Q: The target is glutathione S-transferase, with this sequence: MTDLFAYKILTKDQYDQLKADGAFKGAPVDLADGYIHMSTREQAAETAARHFAGQDHLVMLMVDLAPFGDALKWEESRGGALFPHLYGELPLSAVAGKVILRLDEQGRHLFPAGF

The starting minibinder is: PNIKALKKALKKIKKEGYEIFKDESPHTIDQLEFYMDILEHFIKALDEGDPKRADKIINMGLENLNAQIKKDKGNAKKFKKLKKLILKMLKYAQ

A model of the two together, with the target as the first chain:
């Protein structure tokens, strides 16, 4: 995979900790698995629905993959699709943008229109 | 690239962007802020001496903005104004 960006969904508390620390070491599942789970643009909505259902004011990060080299691996996960996995910390300096994911009236997360 | 001019232009874009979008929903304001974050990251990549990376960042930002303008018919004029401001800023990146 040669994608230039990937997406990480954080809780507000996790985002606040990222800002305080300058880097994100991983959510509990990331620490348990040994890498930071991320999504492509096309995978982000399913990630939110599957793992963050009903949680308001999530923070989705657009992550610039350029600095990671071999630490970024595209590995098969559930359903056979390749997902971007970061073997290392996610530094705040790699965050190219963020957007708050708010819930609509049906409880689904609102994504930017270009997603 | 003239980094000081780019940083000054970004401050102006943020001020004008909030004025253009001042009566919009929180969701729409979040999208404006997303584009402003991308511009800041673009300038940082230029400031760090990585113009190829900066080029990839701004091209992705413009692709997203073009898709926004196409899909968000109710706000297309406002996002077109934002795009014009961005293109003006980019003259300092040459």
């Amino acid at each position: 995979m040669t994608d230039l960006f990937a997406y990480k969904i954080l809780t507000k508390d996790q985002y606040d900790q990222l800002k305080a620390d300058g880097a994100f070491k991983g959510a509990p599942v990331d620490l348990a698995d040994g890498y930071i789970h991320m999504s492509t643009r096309e995978q982000a909505a399913e990630t939110a629905a599957r793992h963050f259902a009903g949680q308001d004011h999530l923070v989705m990060l657009m992550v610039d993959l350029a600095p990671f080299g071999d630490a970024l691996k595209w590995e098969e996960s559930r359903g056979g699709a390749l997902f971007p996995h970061l073997y290392g910390e996610l530094p705040l300096s790699a965050v190219a943008g963020k957007v708050i994911l708010r819930l609509d009236e049906q409880g689904r997360h609102l994504f930017p229109a270009g997603f | 690239p003239n980094i000081k001019a780019l940083k000054k232009a970004l401050k102006k874009i943020k001020k004008e962007g909030y004025e253009i979008f001042k009566d919009e929903s929180p969701h729409t304001i979040d999208q404006l802020e997303f584009y402003m974050d991308i511009l800041e990251h673009f300038i940082k990549a230029l400031d760090e001496g990585d113009p190829k990376r900066a080029d990839k960042i701004i091209n992705m930002g413009l692709e997203n903005l073009n898709a926004q303008i196409k899909k968000d018919k109710g706000n297309a004029k406002k996002f077109k104004k934002l795009k014009k401001l961005i293109l003006k800023m980019l003259k300092y990146a040459q």

A: All structures and binding outcomes discussed here are computed, not measured.

Q: The binder's Gln31, in helix 2, rests against the target's Pro112. What does Gln31 to Val do?

A: Predicted affinity is higher, and this variant becomes the parent. Val31 keeps the Pro112 contact, and a small nonpolar side chain probably suits the proline ring better than an amide does. Elsewhere, binder Ala67 now meets target Gly114, and binder Gln68 hydrogen-bonds to the target backbone at Ala113 and Gly114, which may also contribute.

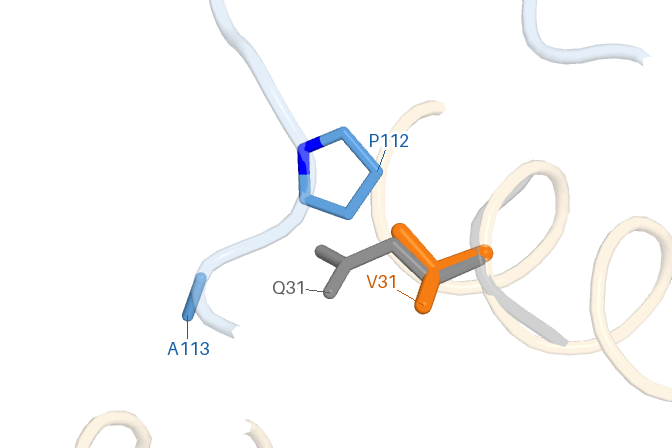
Binder Gln31 (gray) to Val (orange), with target Pro112 and Ala113 in blue. The close-ups each come from a single predicted structure, whose polar contacts are dashed; the text follows the consensus of the predictions, so the two can differ.

Q: Binder Asp30, in helix 2, touches target Ile100 and forms a salt bridge with target Arg102. What about Asp30 to Trp?

A: Predicted binding is greatly reduced, so Asp30 stays. Trp30 touches both target residues but cannot form the salt bridge. Binder Asn64 gains a backbone hydrogen bond from target Ala113, while binder Pro26, Phe34 and Ala67 lose contact with target Arg102, Phe115 and Gly114, respectively. The bulky indole may unsettle the surrounding fit.

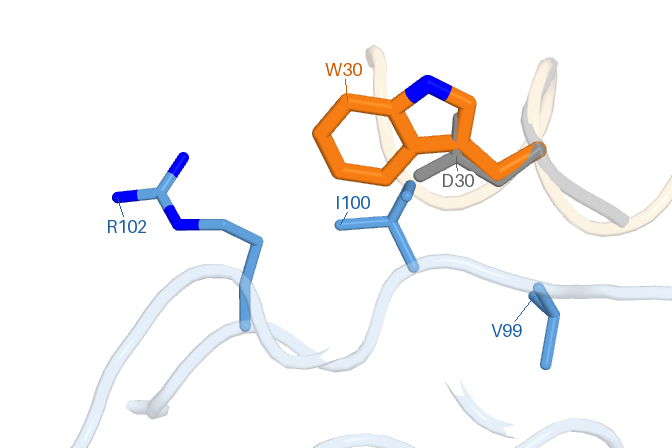
Binder Asp30 to Trp, with target Val99, Ile100 and Arg102.

Q: In helix 3, binder Lys56 lies against target Leu4. How does Lys56 to Met fare?

A: It is predicted to be neutral, and the parent stands. Met56 also lies against Leu4, so it probably just replaces the packing of lysine's hydrocarbon stem.

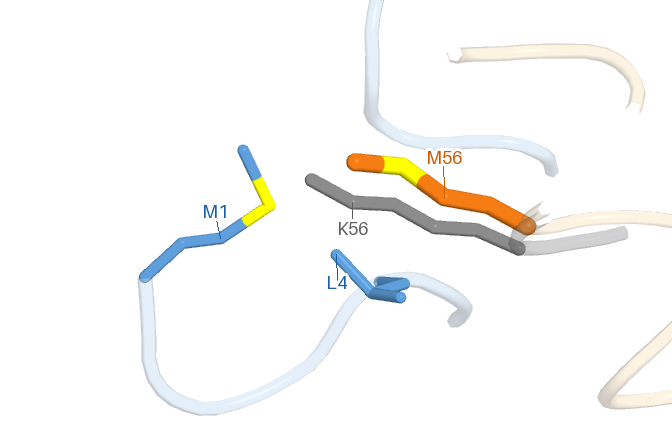
Binder Lys56 to Met, with target Met1 and Leu4.

Q: Further along that helix, Lys71 contacts target Ala113. What happens with Lys71 to Tyr?

A: Predicted binding is unchanged, and the mutation is not kept. Tyr71 touches the same alanine, and its ring apparently finds nothing more to cover on this target loop.

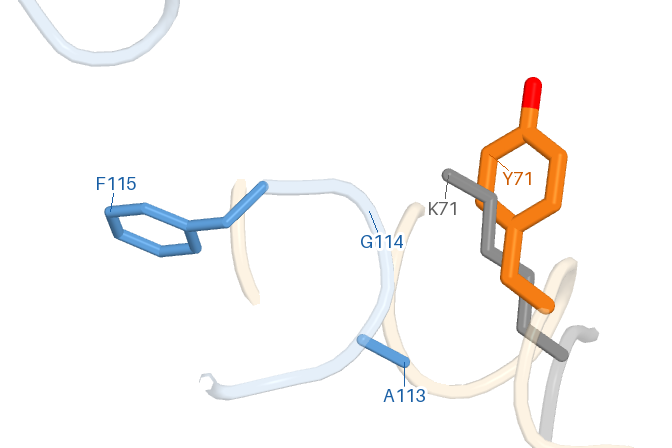
Binder Lys71 to Tyr, with target Ala113, Gly114 and Phe115.

Q: Binder His27, in helix 2, sits against target Leu110 and Phe111. What comes of His27 to Thr?

A: Predicted affinity is about the same, and His27 remains. Thr27 gives up those contacts and only grazes target Arg102, which binder Pro26 no longer touches. Binder Ile38 shifts from target Met62 to Ala96. The histidine's packing therefore seems dispensable.

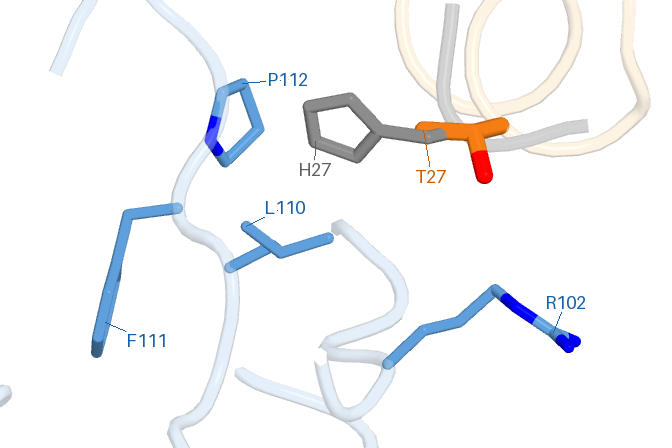
Binder His27 to Thr, with target Arg102, Leu110, Phe111 and Pro112.

Q: Binder Arg53, in helix 3, makes a salt bridge with target Asp64 and touches target Ala66. Does Arg53 to Lys matter?

A: By the model, the variant is about as likely to bind, so the parent is retained. Lys53 keeps the salt bridge and touches target Leu4 instead of Ala66. Nearby gains and losses may cancel: binder Phe34, for example, leaves target Gly97 and Lys98 but reaches Pro112.

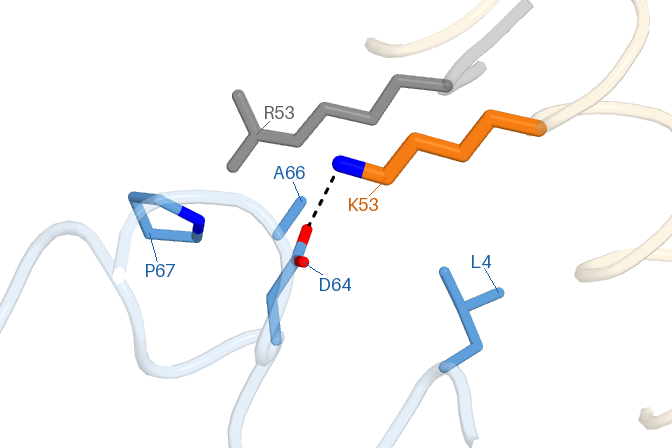
Binder Arg53 to Lys, with target Leu4, Asp64 and Ala66.

Q: Binder Phe34, in helix 2, nestles among target Met62, Gly97, Lys98 and Phe115. What is the effect of Phe34 to Ile?

A: Predicted affinity is lower, and Phe34 stays. Ile34 touches target Val99, Pro112 and Phe115, but no longer Met62, Gly97 or Lys98. Other binder residues gain contact with target Phe115, while binder Ile57 loses target Phe5. The shorter, branched side chain probably cannot cover the target's strands as the flat ring does.

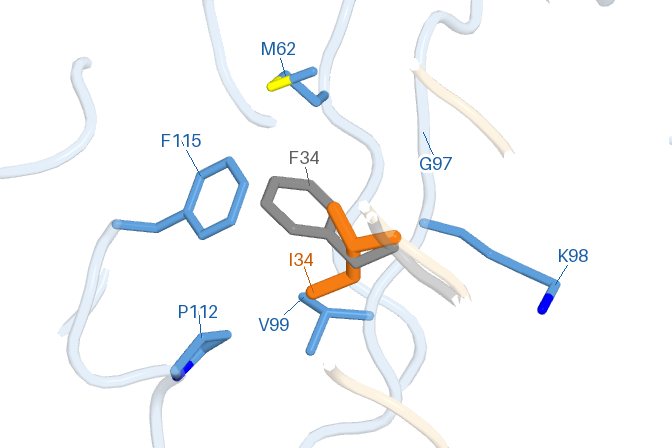
Binder Phe34 to Ile, with target Met62, Gly97, Lys98, Val99, Pro112 and Phe115.

Q: Binder Gln68, in helix 3, touches target Ala113 and hydrogen-bonds to the backbone there and at Gly114. And Gln68 to Thr?

A: The mutation is predicted to be neutral and is set aside. Thr68 retains only the bond to Gly114, suggesting that the interactions with Ala113 add little.

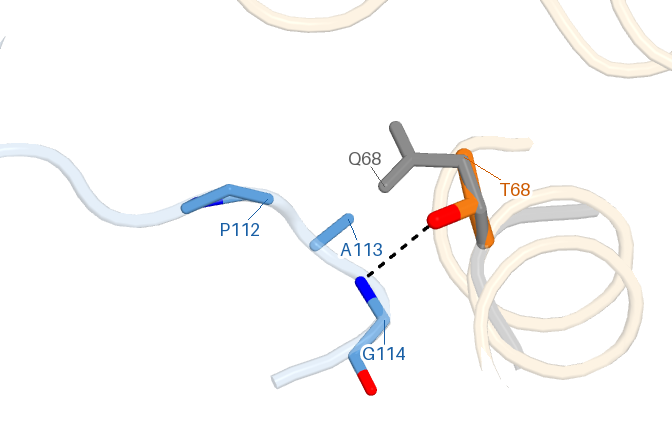
Binder Gln68 to Thr, with target Pro112, Ala113 and Gly114.

Q: Binder Met60, also in helix 3, leans on target Phe5 and Met62. How does Met60 to Ile compare?

A: Predicted binding is unchanged, so Met60 remains. Ile60 keeps Phe5 and trades Met62 for target Leu4, while binder Phe34 loses target Phe115. One hydrophobic contact plausibly substitutes for another.

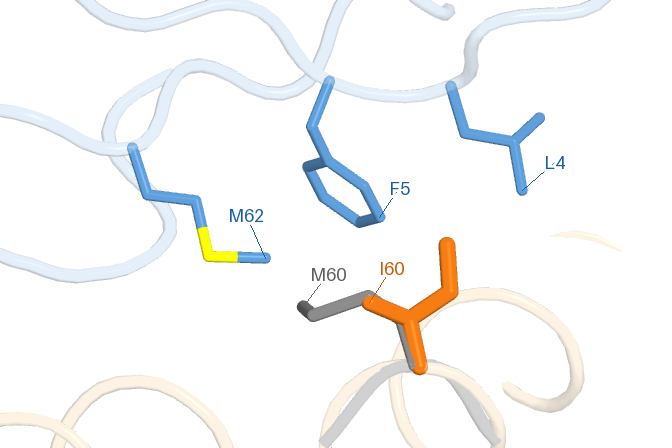
Binder Met60 to Ile, with target Leu4, Phe5 and Met62.

Q: Returning to binder Arg53, which pairs with target Asp64 and touches Ala66, what does Arg53 to Asn give?

A: Predicted affinity holds level, and the parent keeps arginine. Asn53 hydrogen-bonds to Asp64 in place of the salt bridge, and contacts shuffle along the target loop from Pro112 to Phe115. Together with the lysine variant, this suggests that a polar partner for Asp64 is enough here, charged or not.

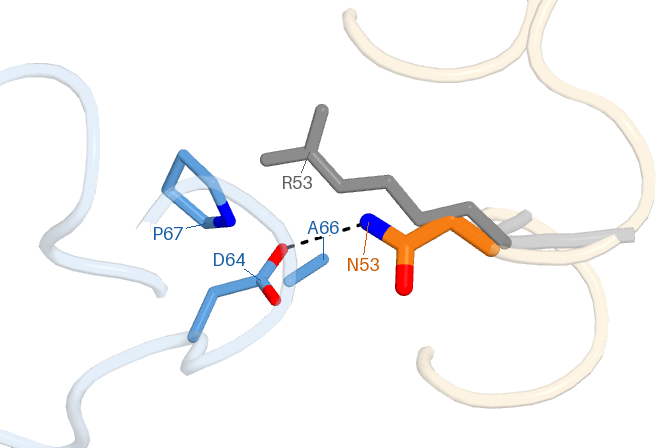
Binder Arg53 to Asn, with target Asp64, Ala66 and Pro67.

Q: Binder Lys56 still rests on target Leu4. What about Lys56 to Arg?

A: Predicted binding is improved, and this variant, carrying Val31 and Arg56, becomes the parent. Arg56 keeps Leu4, adds target Phe5 and Ala66, and forms a salt bridge with target Asp64. Its long reach and broad charged tip probably allow interactions that neither lysine nor methionine makes. Among other shifts, binder His27 gains a hydrogen bond to the backbone of target Phe111, while binder Ile38 loses its backbone bond to target Ala96.

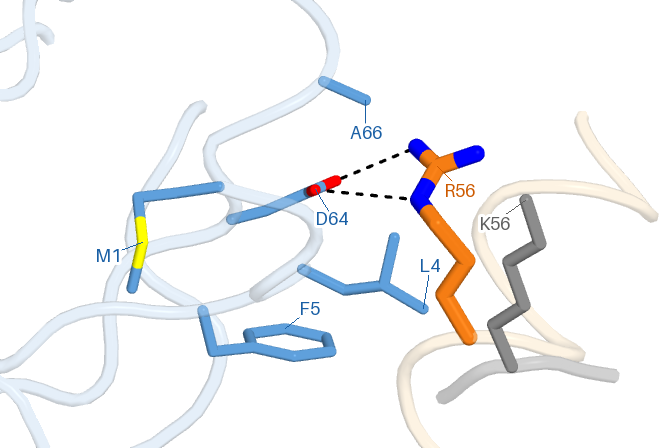
Binder Lys56 to Arg, with target Leu4, Phe5, Asp64 and Ala66.

Q: In this parent, Met60 again contacts target Phe5 and Met62. How does Met60 to Gln do?

A: The model finds it no more or less likely to bind, and it is not adopted. Gln60 touches both residues, perhaps because it resembles methionine in length and flexibility. Other changes are mixed: binder Tyr35 hydrogen-bonds to the backbone of target Gly114, for instance, while binder Ile57 leaves target Phe5.

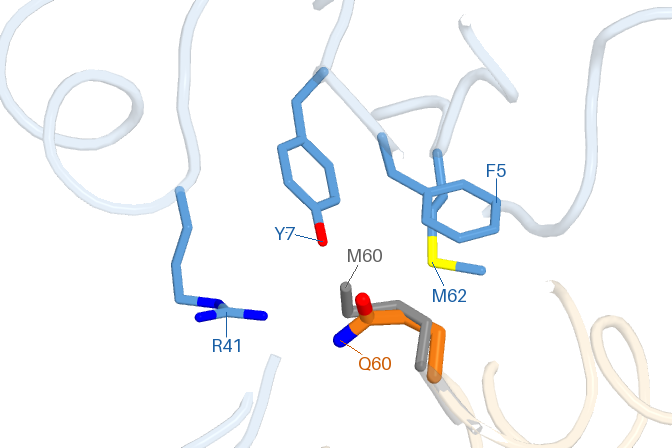
Binder Met60 to Gln, with target Phe5, Tyr7, Arg41 and Met62.

Q: Binder Asp37, in helix 2, hydrogen-bonds to the backbone of target Lys98. What follows from Asp37 to Ile?

A: Predicted affinity is similar, so Asp37 stays. Ile37 loses the bond but lies against target Gly97 and Lys98, and that packing may make up the difference.

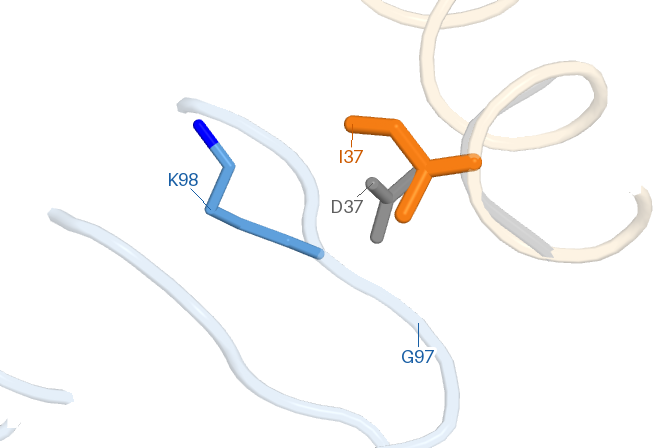
Binder Asp37 to Ile, with target Gly97 and Lys98.

Q: Binder Ala67, in helix 3, only brushes target Arg41, Ala113 and Gly114. What about Ala67 to Glu?

A: It is predicted to be neutral and is not carried forward. Glu67 settles against Arg41 without forming a salt bridge, which may be why the opposite charges bring no gain.

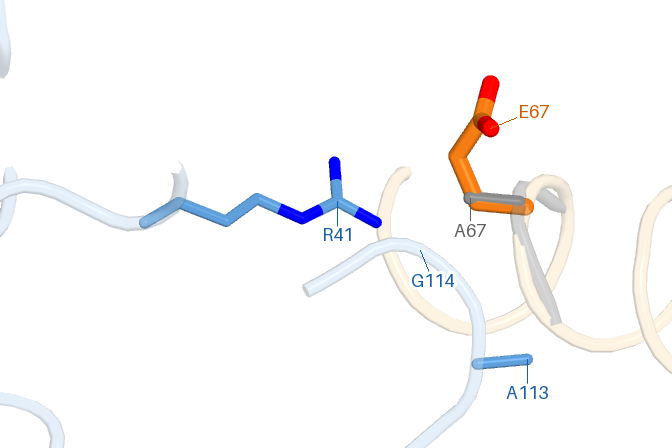
Binder Ala67 to Glu, with target Arg41, Ala113 and Gly114.

Q: Binder Asp30 now touches target Ile100 and Arg102, with its salt bridge intact. What does Asp30 to Tyr do?

A: Predicted binding is unchanged, and the parent stands. Tyr30 touches both residues without the salt bridge, and binder Pro26 loses Arg102. Losing the charge is thus unlikely to explain the tryptophan result alone. Ring size or shape may matter, though the two variants have different parents.

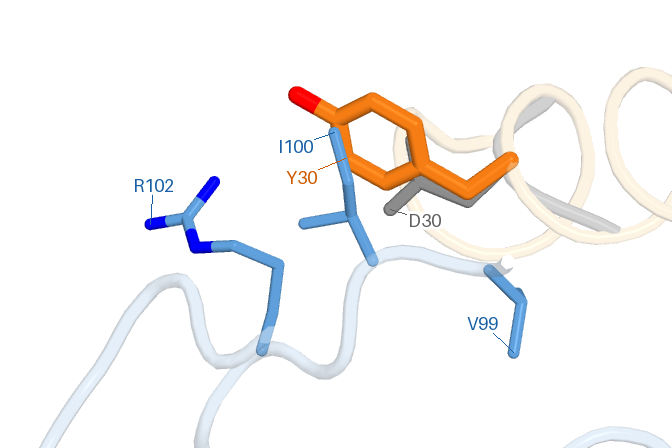
Binder Asp30 to Tyr, with target Val99, Ile100 and Arg102.

Q: Back at binder Met60, against target Phe5 and Met62, how does Met60 to Tyr fare?

A: Predicted affinity stays about level, and methionine is retained. Tyr60 keeps both contacts, reaches target Tyr7 and Arg41, and hydrogen-bonds to Tyr7. The contacts do not explain why this brings no benefit.

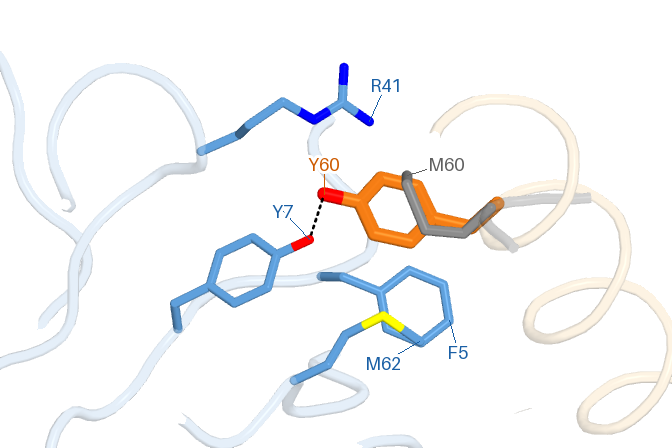
Binder Met60 to Tyr, with target Phe5, Tyr7, Arg41 and Met62.

Q: And binder Met60 to Val, on that same patch of target Phe5 and Met62?

A: This too is predicted to be neutral, leaving the parent in place. Val60 still reaches both residues, so a short side chain appears sufficient.

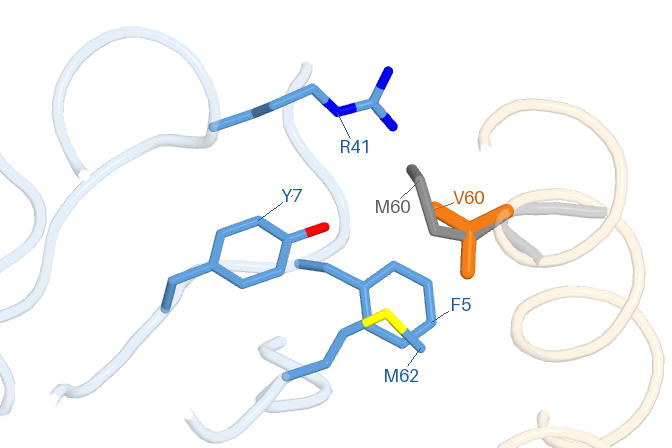
Binder Met60 to Val, with target Phe5, Tyr7, Arg41 and Met62.

Q: Which design ranks highest overall?

A: The one combining Gln31 to Val with Lys56 to Arg. Its predicted affinity is much higher than the starting design's, and its interface is modelled with confidence.

Its sequence is: PNIKALKKALKKIKKEGYEIFKDESPHTIDVLEFYMDILEHFIKALDEGDPKRADRIINMGLENLNAQIKKDKGNAKKFKKLKKLILKMLKYAQ

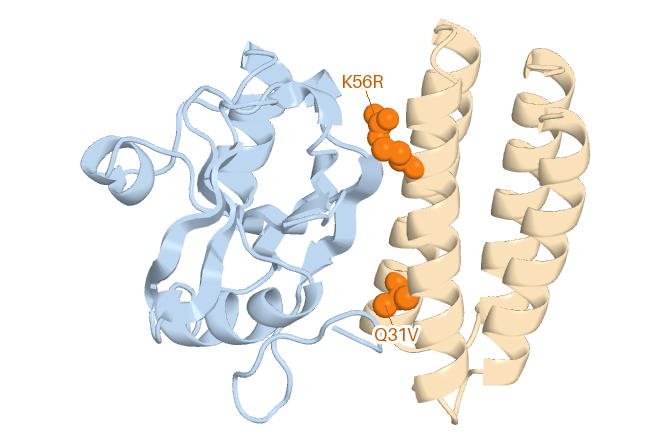
The final complex, with the target pale blue, the binder pale orange, and binder Val31 and Arg56 as orange spheres.

Q: What does this target want from a binder?

A: The predictions favor two helices lying across the target's strands and neighbouring loops. On binder helix 2, they favor a small nonpolar residue at position 31 against target Pro112, and phenylalanine at 34 over target Met62 and Gly97 to Val99. On helix 3, they favor arginine at 56, which packs against target Leu4, Phe5 and Ala66 while pairing with target Asp64.

Other binder positions look more forgiving. Position 53 accepts arginine, lysine or asparagine, each a polar partner for target Asp64. Position 60 accepts varied side chains, all of which touch target Phe5. The mutations tried at 27, 37, 67, 68 and 71 leave predicted binding unchanged, so added contacts alone promise little. What the predictions advise against is replacing the binder's Phe34 with isoleucine and, above all, placing tryptophan at position 30, where aspartate or tyrosine is accommodated.